The starting design is a nanobody modelled against an ASCH domain-containing protein from Actinomycetes. Every structure and binding effect described here is a computational prediction, not a measurement.

Target sequence: MDLAPAHQRYWQAYLDQLPAEADDLRNSRVIVEPAGSPAITDHLIDLYLAGTKTAGSGLLADYESAGDPLPRVGDHWVALGASGEPRSILRTESVETHAFRDVPERIAHAEGEGDRTLATWRRLHAEFYAPHLEAWGVEDLEQATVVTEFFALVFGEQGLAE

Starting nanobody: QVQLQESGGGSVQAGGSLTLSCAASGYTFELYIMGWFRQAPGKENEGVAAINYDGTPITYADSVKGRFTISRDNAKDTVYLRMNSLKPEDTAIYYCASFFVIRRFGPEPLYWGQGTQVTVSS

Predicted structure:
Amino acid sequence: MDLAPAHQRYWQAYLDQLPAEADDLRNSRVIVEPAGSPAITDHLIDLYLAGTKTAGSGLLADYESAGDPLPRVGDHWVALGASGEPRSILRTESVETHAFRDVPERIAHAEGEGDRTLATWRRLHAEFYAPHLEAWGVEDLEQATVVTEFFALVFGEQGLAE
Amino acid sequence: QVQLQESGGGSVQAGGSLTLSCAASGYTFELYIMGWFRQAPGKENEGVAAINYDGTPITYADSVKGRFTISRDNAKDTVYLRMNSLKPEDTAIYYCASFFVIRRFGPEPLYWGQGTQVTVSS
């Protein structure tokens, strides 16, 4: 893996704490990127470190339109702060799909944004998706496939006990 | 229809102050993270400040820390940027924006204002 030196040291520090029998897990996909633009990446990382945000959702049609790989169990993400320094490693623990109308409240709660209610989750996601639906080929949002990944903090600035 | 409309821009001498306002309509403003961005001539768009839905500031660019203050009034659907001790390098078009988080991270801002010019002369 050809990471920048600081990123490699951070990744290696995580690998060094793994038991020897876990070596096969180290072939997982590793993504190194911020949690968003510099304006918000540290805020989102703080949610990950606090355990407040443990899931994220998007539409399957969005992934397909962008040509983005879908999340899969065992993916690792080295989340970078606003200055490009690694601040946490998240591991994808499970992936669920639901029709938009069927997304359960537990997903809204796990996403950790706003008041964490399903009603708010639905309103915000519908508002966000609406201007994109035509370009994504989505005719009925209520039946559109939502992809939700659940992730765990596996390495961080203050460790897993935070 | 979503609309973000900036106001309060203008020309000011170095060391002066301005307060920008951004009035929002057509969406559920109080549930979004809001931010201010700026674009100087010939440069890429730069994040200046961001504020959580509850009015807690999230971040400031290093170049504006201690000089700029972001705030919001959810009853008026308005976000503000108070700019003190202005410098010529603060000259830019300033935009407000709404953020929404999808997947595990936040994409580029979802809604943008039309921008307001700030010019700081020496």

Residues are numbered sequentially along each chain, without an antibody numbering scheme. CDR3 supplies most of the interface: its F99 and V101 rest on the target's I40 and L44, F100 lies against the helix carrying the target's L124, H125 and F128, and R103 and R104 reach acidic side chains. CDR1 meets that same helix, while CDR2 touches the target's H43 and G114. Each variant is compared with the parent sequence, meaning the best design up to that point.

## Variant 1: Y53S

The binder's Y53, in CDR2, rests on the target's loop residue G114 and hydrogen-bonds to its backbone. Replacing it with serine is predicted to be tolerated, with essentially no change, and the parent sequence stays. Serine makes no lasting target contact, and a backbone hydrogen bond between the binder's G106 and the target's A35 also goes. These contacts apparently contribute little in this pose.

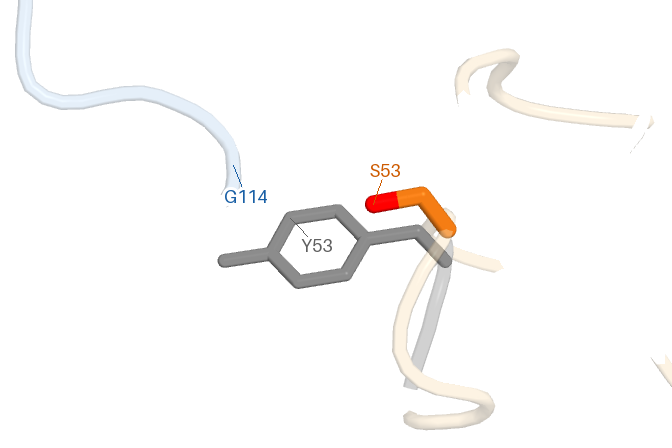
Y53S beside the target's G114, with the old side chain in gray, the new one in orange and target residues in blue. The close-ups each come from a single predicted structure, whose polar contacts are dashed; some don't hold up in repeat predictions, and the text doesn't count them.

## Variant 2: I102P

In CDR3, I102 lies against the target's F128. With proline here, predicted affinity increases, and the variant becomes the parent sequence. Proline keeps the F128 contact and forms a backbone hydrogen bond with the target's strand residue S57. The pose shifts: the binder's A50 replaces I58 against the target's H43, and its R103 and F105 gain the target's G58 and I31, while a few other contacts lapse. The ring may hold CDR3 in a shape that presents its carbonyl to the strand.

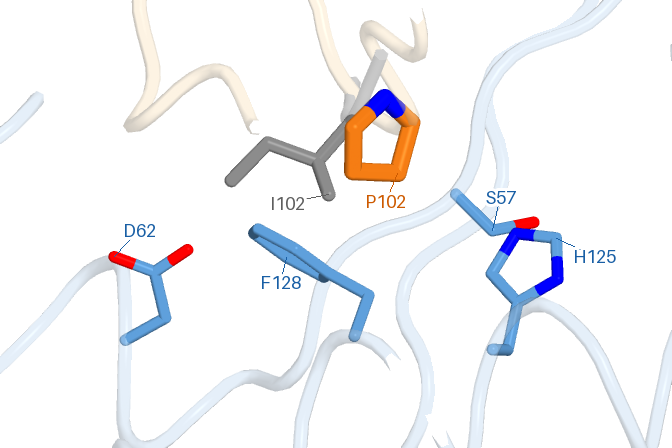
I102P with the target's S57, D62, H125 and F128.

## Variant 3: R103K

The binder's R103 forms salt bridges with the target's D62 and D68 and leans on G58 and Y63. The lysine variant scores far below the parent sequence. It retains D62 and Y63 but loses D68 and G58, and the pose moves. Positive charge alone seems insufficient, probably because arginine's broad guanidinium group can span carboxylates that lysine's single amine cannot.

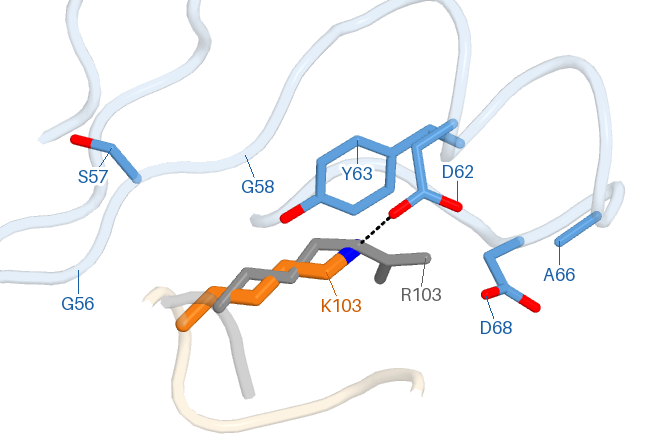
R103K among the target's G58, D62, Y63 and D68.

## Variant 4: F99N

F99 of CDR3 covers the target's I40, H43 and L44. Asparagine in its place is predicted to be severely damaging. The new side chain only grazes I40 and L44, suggesting that a small polar amide leaves this largely hydrophobic patch poorly covered.

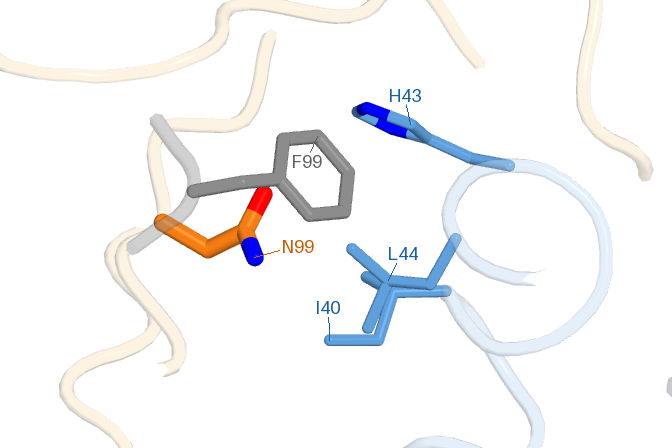
F99N facing the target's I40, H43 and L44.

## Variant 5: F100Y

The binder's F100 nestles among the target's E113, L124, H125 and F128. Tyrosine, which adds only a hydroxyl, comes out behind in the prediction. It hydrogen-bonds to E113 and H125 and still contacts L124 and F128. The new bonds may not repay the cost of stripping water from a polar group.

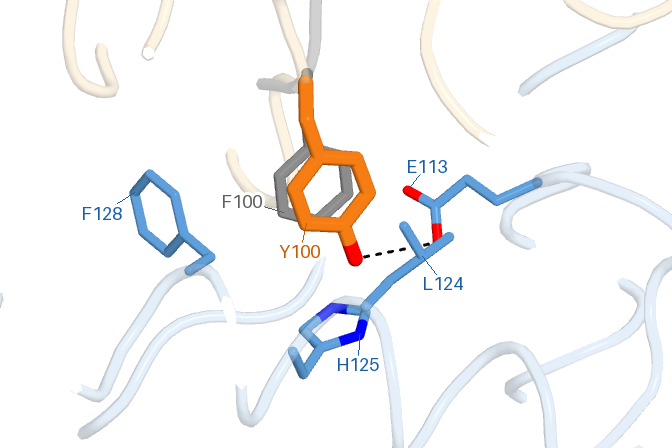
F100Y surrounded by the target's E113, L124, H125 and F128.

## Variant 6: F100I

Isoleucine now replaces the same phenylalanine, between the target's E113 and the L124 helix. The variant ranks far worse. No reliable pose emerges, so there are no contacts to interpret, though a side chain that branches next to the backbone might fit the site or the loop badly.

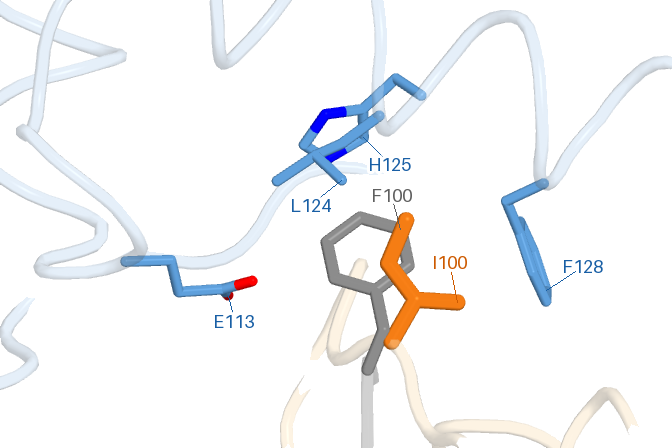
F100I with the target's E113, L124, H125 and F128.

## Variant 7: L31R

In CDR1, L31 sits on the target's T120 and L124. Predicted affinity decreases with arginine. It gains a salt bridge to D115 and a hydrogen bond to T120 but gives up L124, and the binder's A50, R103 and F105 lose the contacts that arrived with I102P. An exposed salt bridge is probably a poor trade for nonpolar packing on the helix.

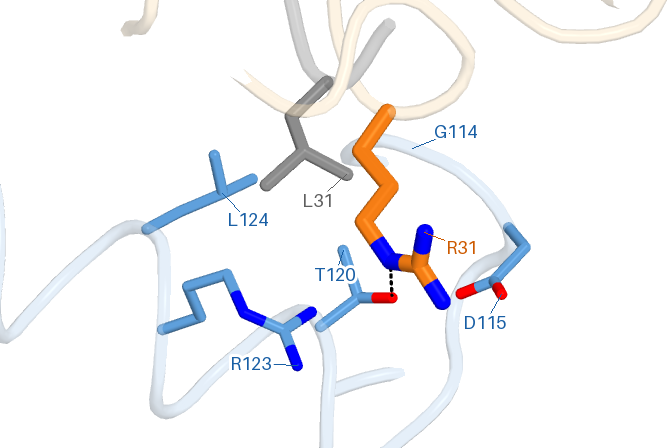
L31R near the target's D115, T120 and L124.

## Variant 8: Y53K

In the current parent sequence, Y53 lies along the target's E113, G114 and D115, hydrogen-bonding to the G114 backbone. A lysine here scores below it. Despite the acidic neighbours, lysine finds no stable partner, and the binder's A50 leaves the target's H43. Serine also lost the loop contacts, without penalty in the earlier background, so their loss does not fully explain the result.

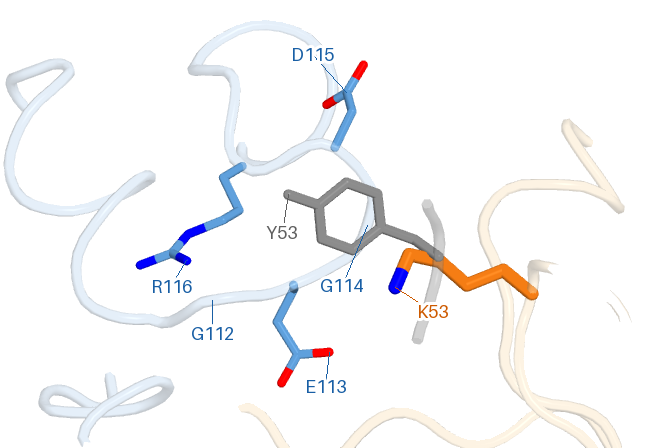
Y53K alongside the target's loop from G112 to R116.

## Variant 9: E108R

E108 of CDR3 only brushes the target's G36, S37 and I40. Reversing its charge with arginine leaves the design far behind in the prediction, with no dependable pose. Such light contacts do not account for so large an effect. The glutamate might help organize a loop that already carries the binder's R103 and R104.

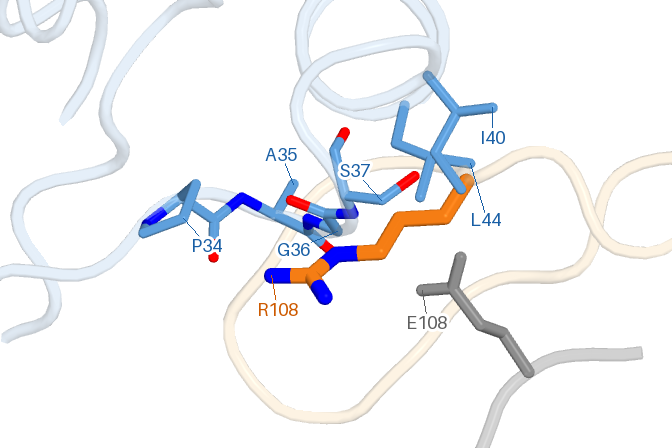
E108R laid onto the parent sequence's pose, near the target's G36, S37 and I40.

## Variant 10: P102V

The binder's P102 touches the target's F128 and makes the backbone hydrogen bond to S57. With valine, predicted affinity decreases sharply. F128 stays in contact, but the S57 bond disappears and the pose shifts, restoring several contacts of the starting design. Valine resembles the original isoleucine, which supports the idea that proline acts through loop shape.

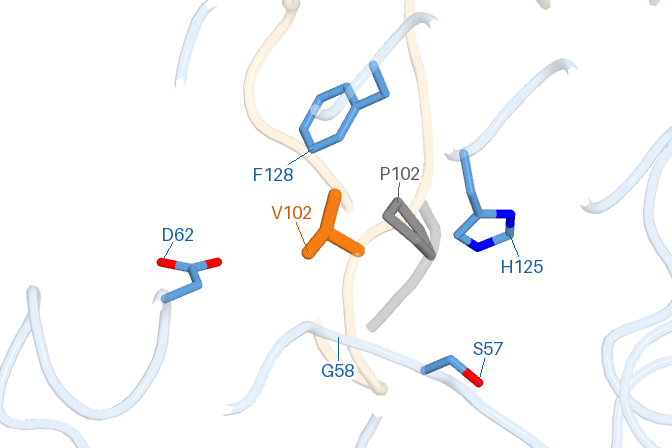
P102V with the target's S57, G58, D62, H125 and F128.

## Variant 11: R103F

This substitution puts phenylalanine in place of the arginine that pairs with the target's D62 and D68 and rests on G58 and Y63. It is predicted to be highly damaging, and no trustworthy pose is found. A neutral ring cannot form salt bridges, so this result and the lysine variant both suggest a need for arginine's charge and geometry together.

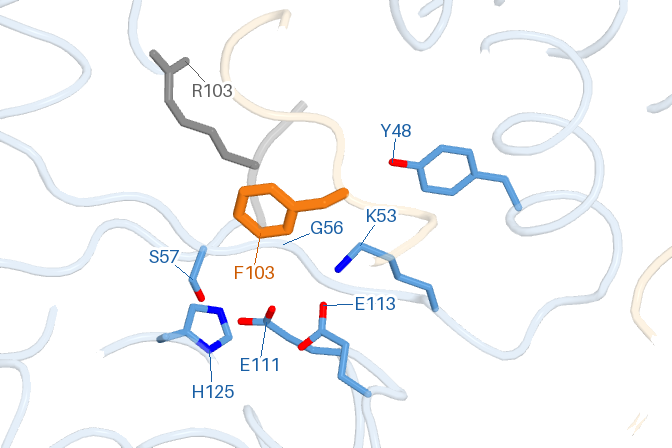
R103F laid onto the parent sequence's pose, with the target's Y48, K53, S57, E113 and H125.

## Variant 12: F100H

Histidine offers a smaller, more polar ring where the binder's F100 meets the target's E113, L124, H125 and F128. The design scores far below the parent sequence. Its placement on the target is too uncertain to read, but the result agrees with tyrosine in suggesting that polarity is costly here.

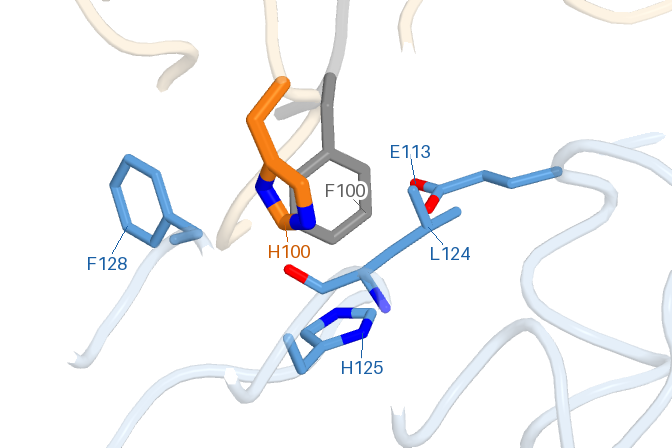
F100H amid the target's E113, L124, H125 and F128.

## Variant 13: P109L

Late in CDR3, P109 contacts the target's F128. The leucine variant ranks better and is carried forward as the parent sequence. Leucine meets the same residue, while the binder's L31 trades the target's T120 for R123. The contacts reveal little about the gain; leucine may cover the aromatic ring more fully or let the loop relax.

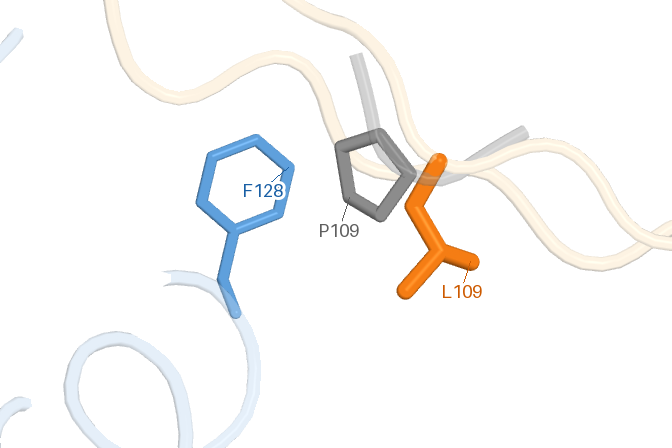
P109L next to the target's F128.

## Variant 14: F100L

With L109 in place, the binder's F100 still touches the target's E113, L124, H125 and F128. Changing it to leucine leaves predicted affinity about the same, and phenylalanine is kept. Leucine reaches only E113 and L124, but the binder's P102 gains a backbone hydrogen bond to the target's K53, and its E108 settles on the target's I40. Aromaticity thus seems dispensable in this background. Leucine is nonpolar and branches farther out than isoleucine, although the two were tried in different parent sequences.

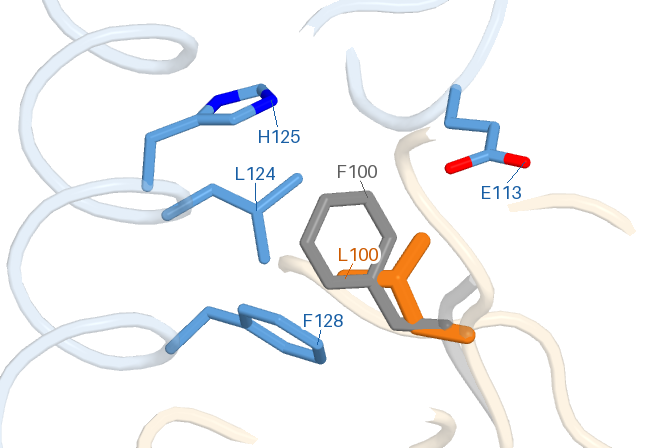
F100L with the target's E113, L124, H125 and F128.

## Variant 15: P57V

The binder's P57, in CDR2, has no persistent contact with the target. Valine comes out far ahead in the prediction, giving a new parent sequence. It lies against the target's helix at H43, D46 and L47. The binder's I33 also gains that histidine as F37 leaves it, and the binder's T28 switches its hydrogen bond from the target's E127 to R123. The likely benefit is new nonpolar packing on the helix, perhaps helped by freeing the backbone from proline.

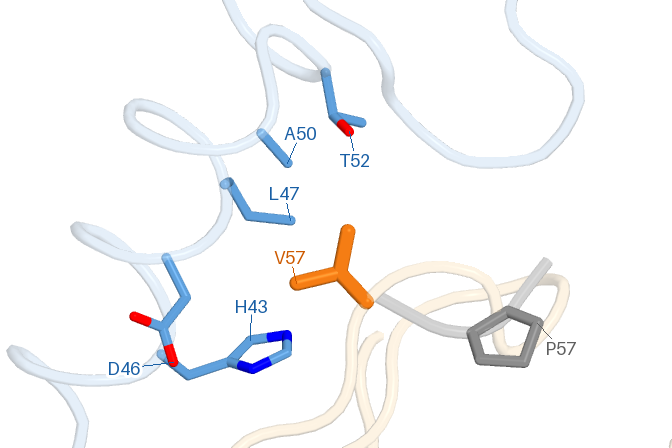
P57V against the target's H43, D46, L47, A50 and T52.

## Variant 16: N52D

Nearby in CDR2, N52 makes only glancing contact with the target's H43, L47 and T52. The aspartate variant ranks level with the parent sequence and is not adopted. It skims H43 and L47 without forming a salt bridge, so the added charge appears to have little to act on.

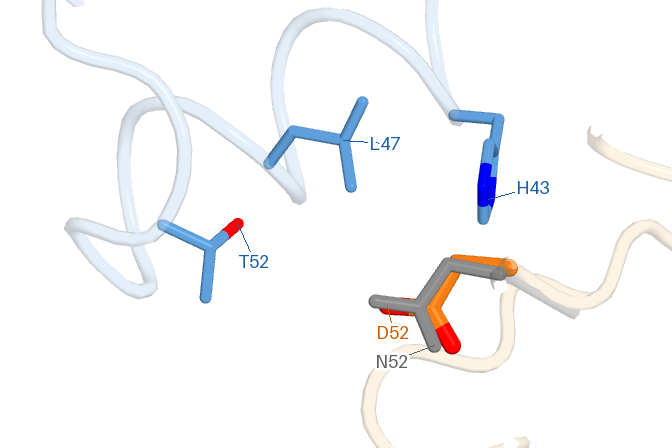
N52D near the target's H43, L47 and T52.

## Variant 17: F100H

Histidine again replaces F100 against the target's E113, L124, H125 and F128, now with the binder's L109 and V57 present. Predicted affinity decreases, though less steeply than before. This time a pose is resolved, in which histidine keeps those neighbours and hydrogen-bonds to E113. The improved interface may cushion the substitution, but as with tyrosine, an added hydrogen bond does not seem to offset burying a polar group.

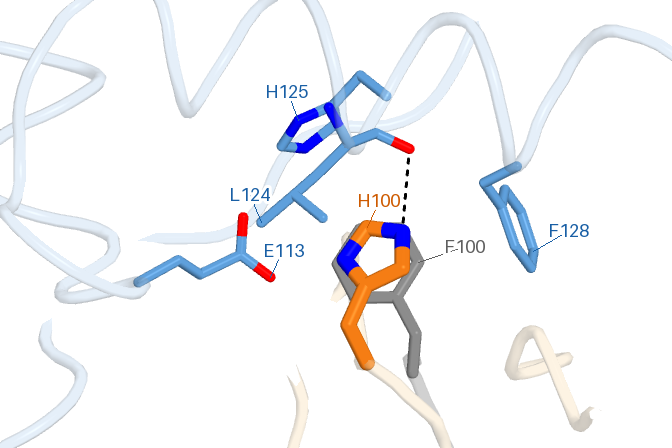
F100H in the later parent sequence, with the target's E113, L124, H125 and F128.

## Variant 18: P102F

Phenylalanine replaces the proline that touches the target's F128 and bonds to the S57 backbone. The variant ranks worse. It keeps both interactions, adds a backbone hydrogen bond to the target's K53, and extends to L124 and H125. However, the binder's F100 loses H125, and its T28 and E108 lose hydrogen bonds to the target's R123 and S37 backbone. The large ring may crowd its neighbour, and the S57 bond alone does not appear to reproduce proline's benefit.

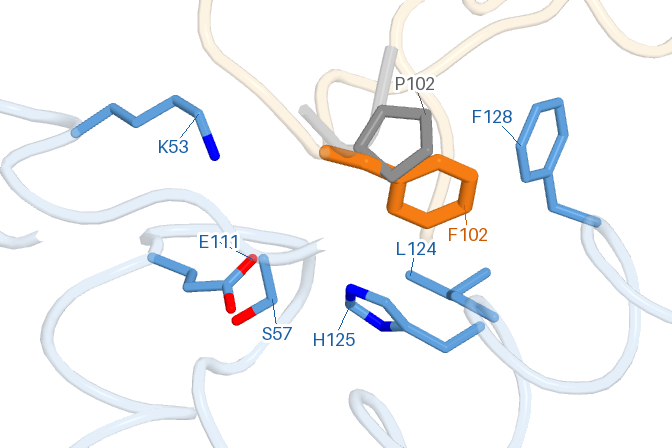
P102F among the target's K53, S57, L124, H125 and F128.

## The resulting design

The best design is variant 15, which combines P57V, I102P and P109L. It scores far above the starting nanobody, and its interface is predicted with confidence.

Final sequence: QVQLQESGGGSVQAGGSLTLSCAASGYTFELYIMGWFRQAPGKENEGVAAINYDGTVITYADSVKGRFTISRDNAKDTVYLRMNSLKPEDTAIYYCASFFVPRRFGPELLYWGQGTQVTVSS

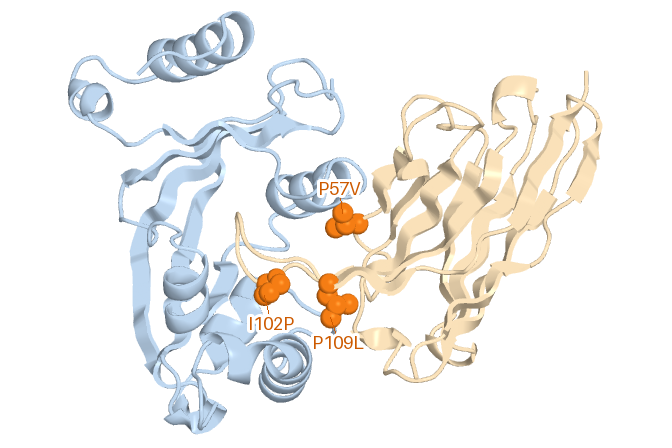
The final complex, with the target in pale blue, the binder in pale orange and side chains that differ from the start as orange spheres.

## What this target wants

The predictions favor nonpolar coverage of two target helices. Around the target's I40, H43, L44 and L47, they support phenylalanine at binder position 99 and valine at 57, with the binder's T59 adding modelled hydrogen bonds to the target's H43 and D46. On the helix bearing the target's L124 and F128, they favor leucine at binder positions 31 and 109, and phenylalanine at 100, where leucine is also tolerated.

Within CDR3, proline is the best residue tried at 102, where its backbone pairs with the target's S57. Arginine is strongly preferred at 103, facing the target's D62 and D68. The binder's R104 pairs with the target's E149 and, like F105, lies on the target's W77, but neither binder residue was varied. E108 is worth keeping: it ends up hydrogen-bonded to the target's S37, and charge reversal is predicted to be very damaging.

Aspartate at binder position 52 and serine at 53 make little computed difference. The predictions argue against polar groups at 99 and 100, β-branched residues at 100 and 102, a bulky ring at 102, and positive charges at 31 or 53, even with acidic target residues close by. Here, a new hydrogen bond or salt bridge is no guarantee of higher predicted affinity.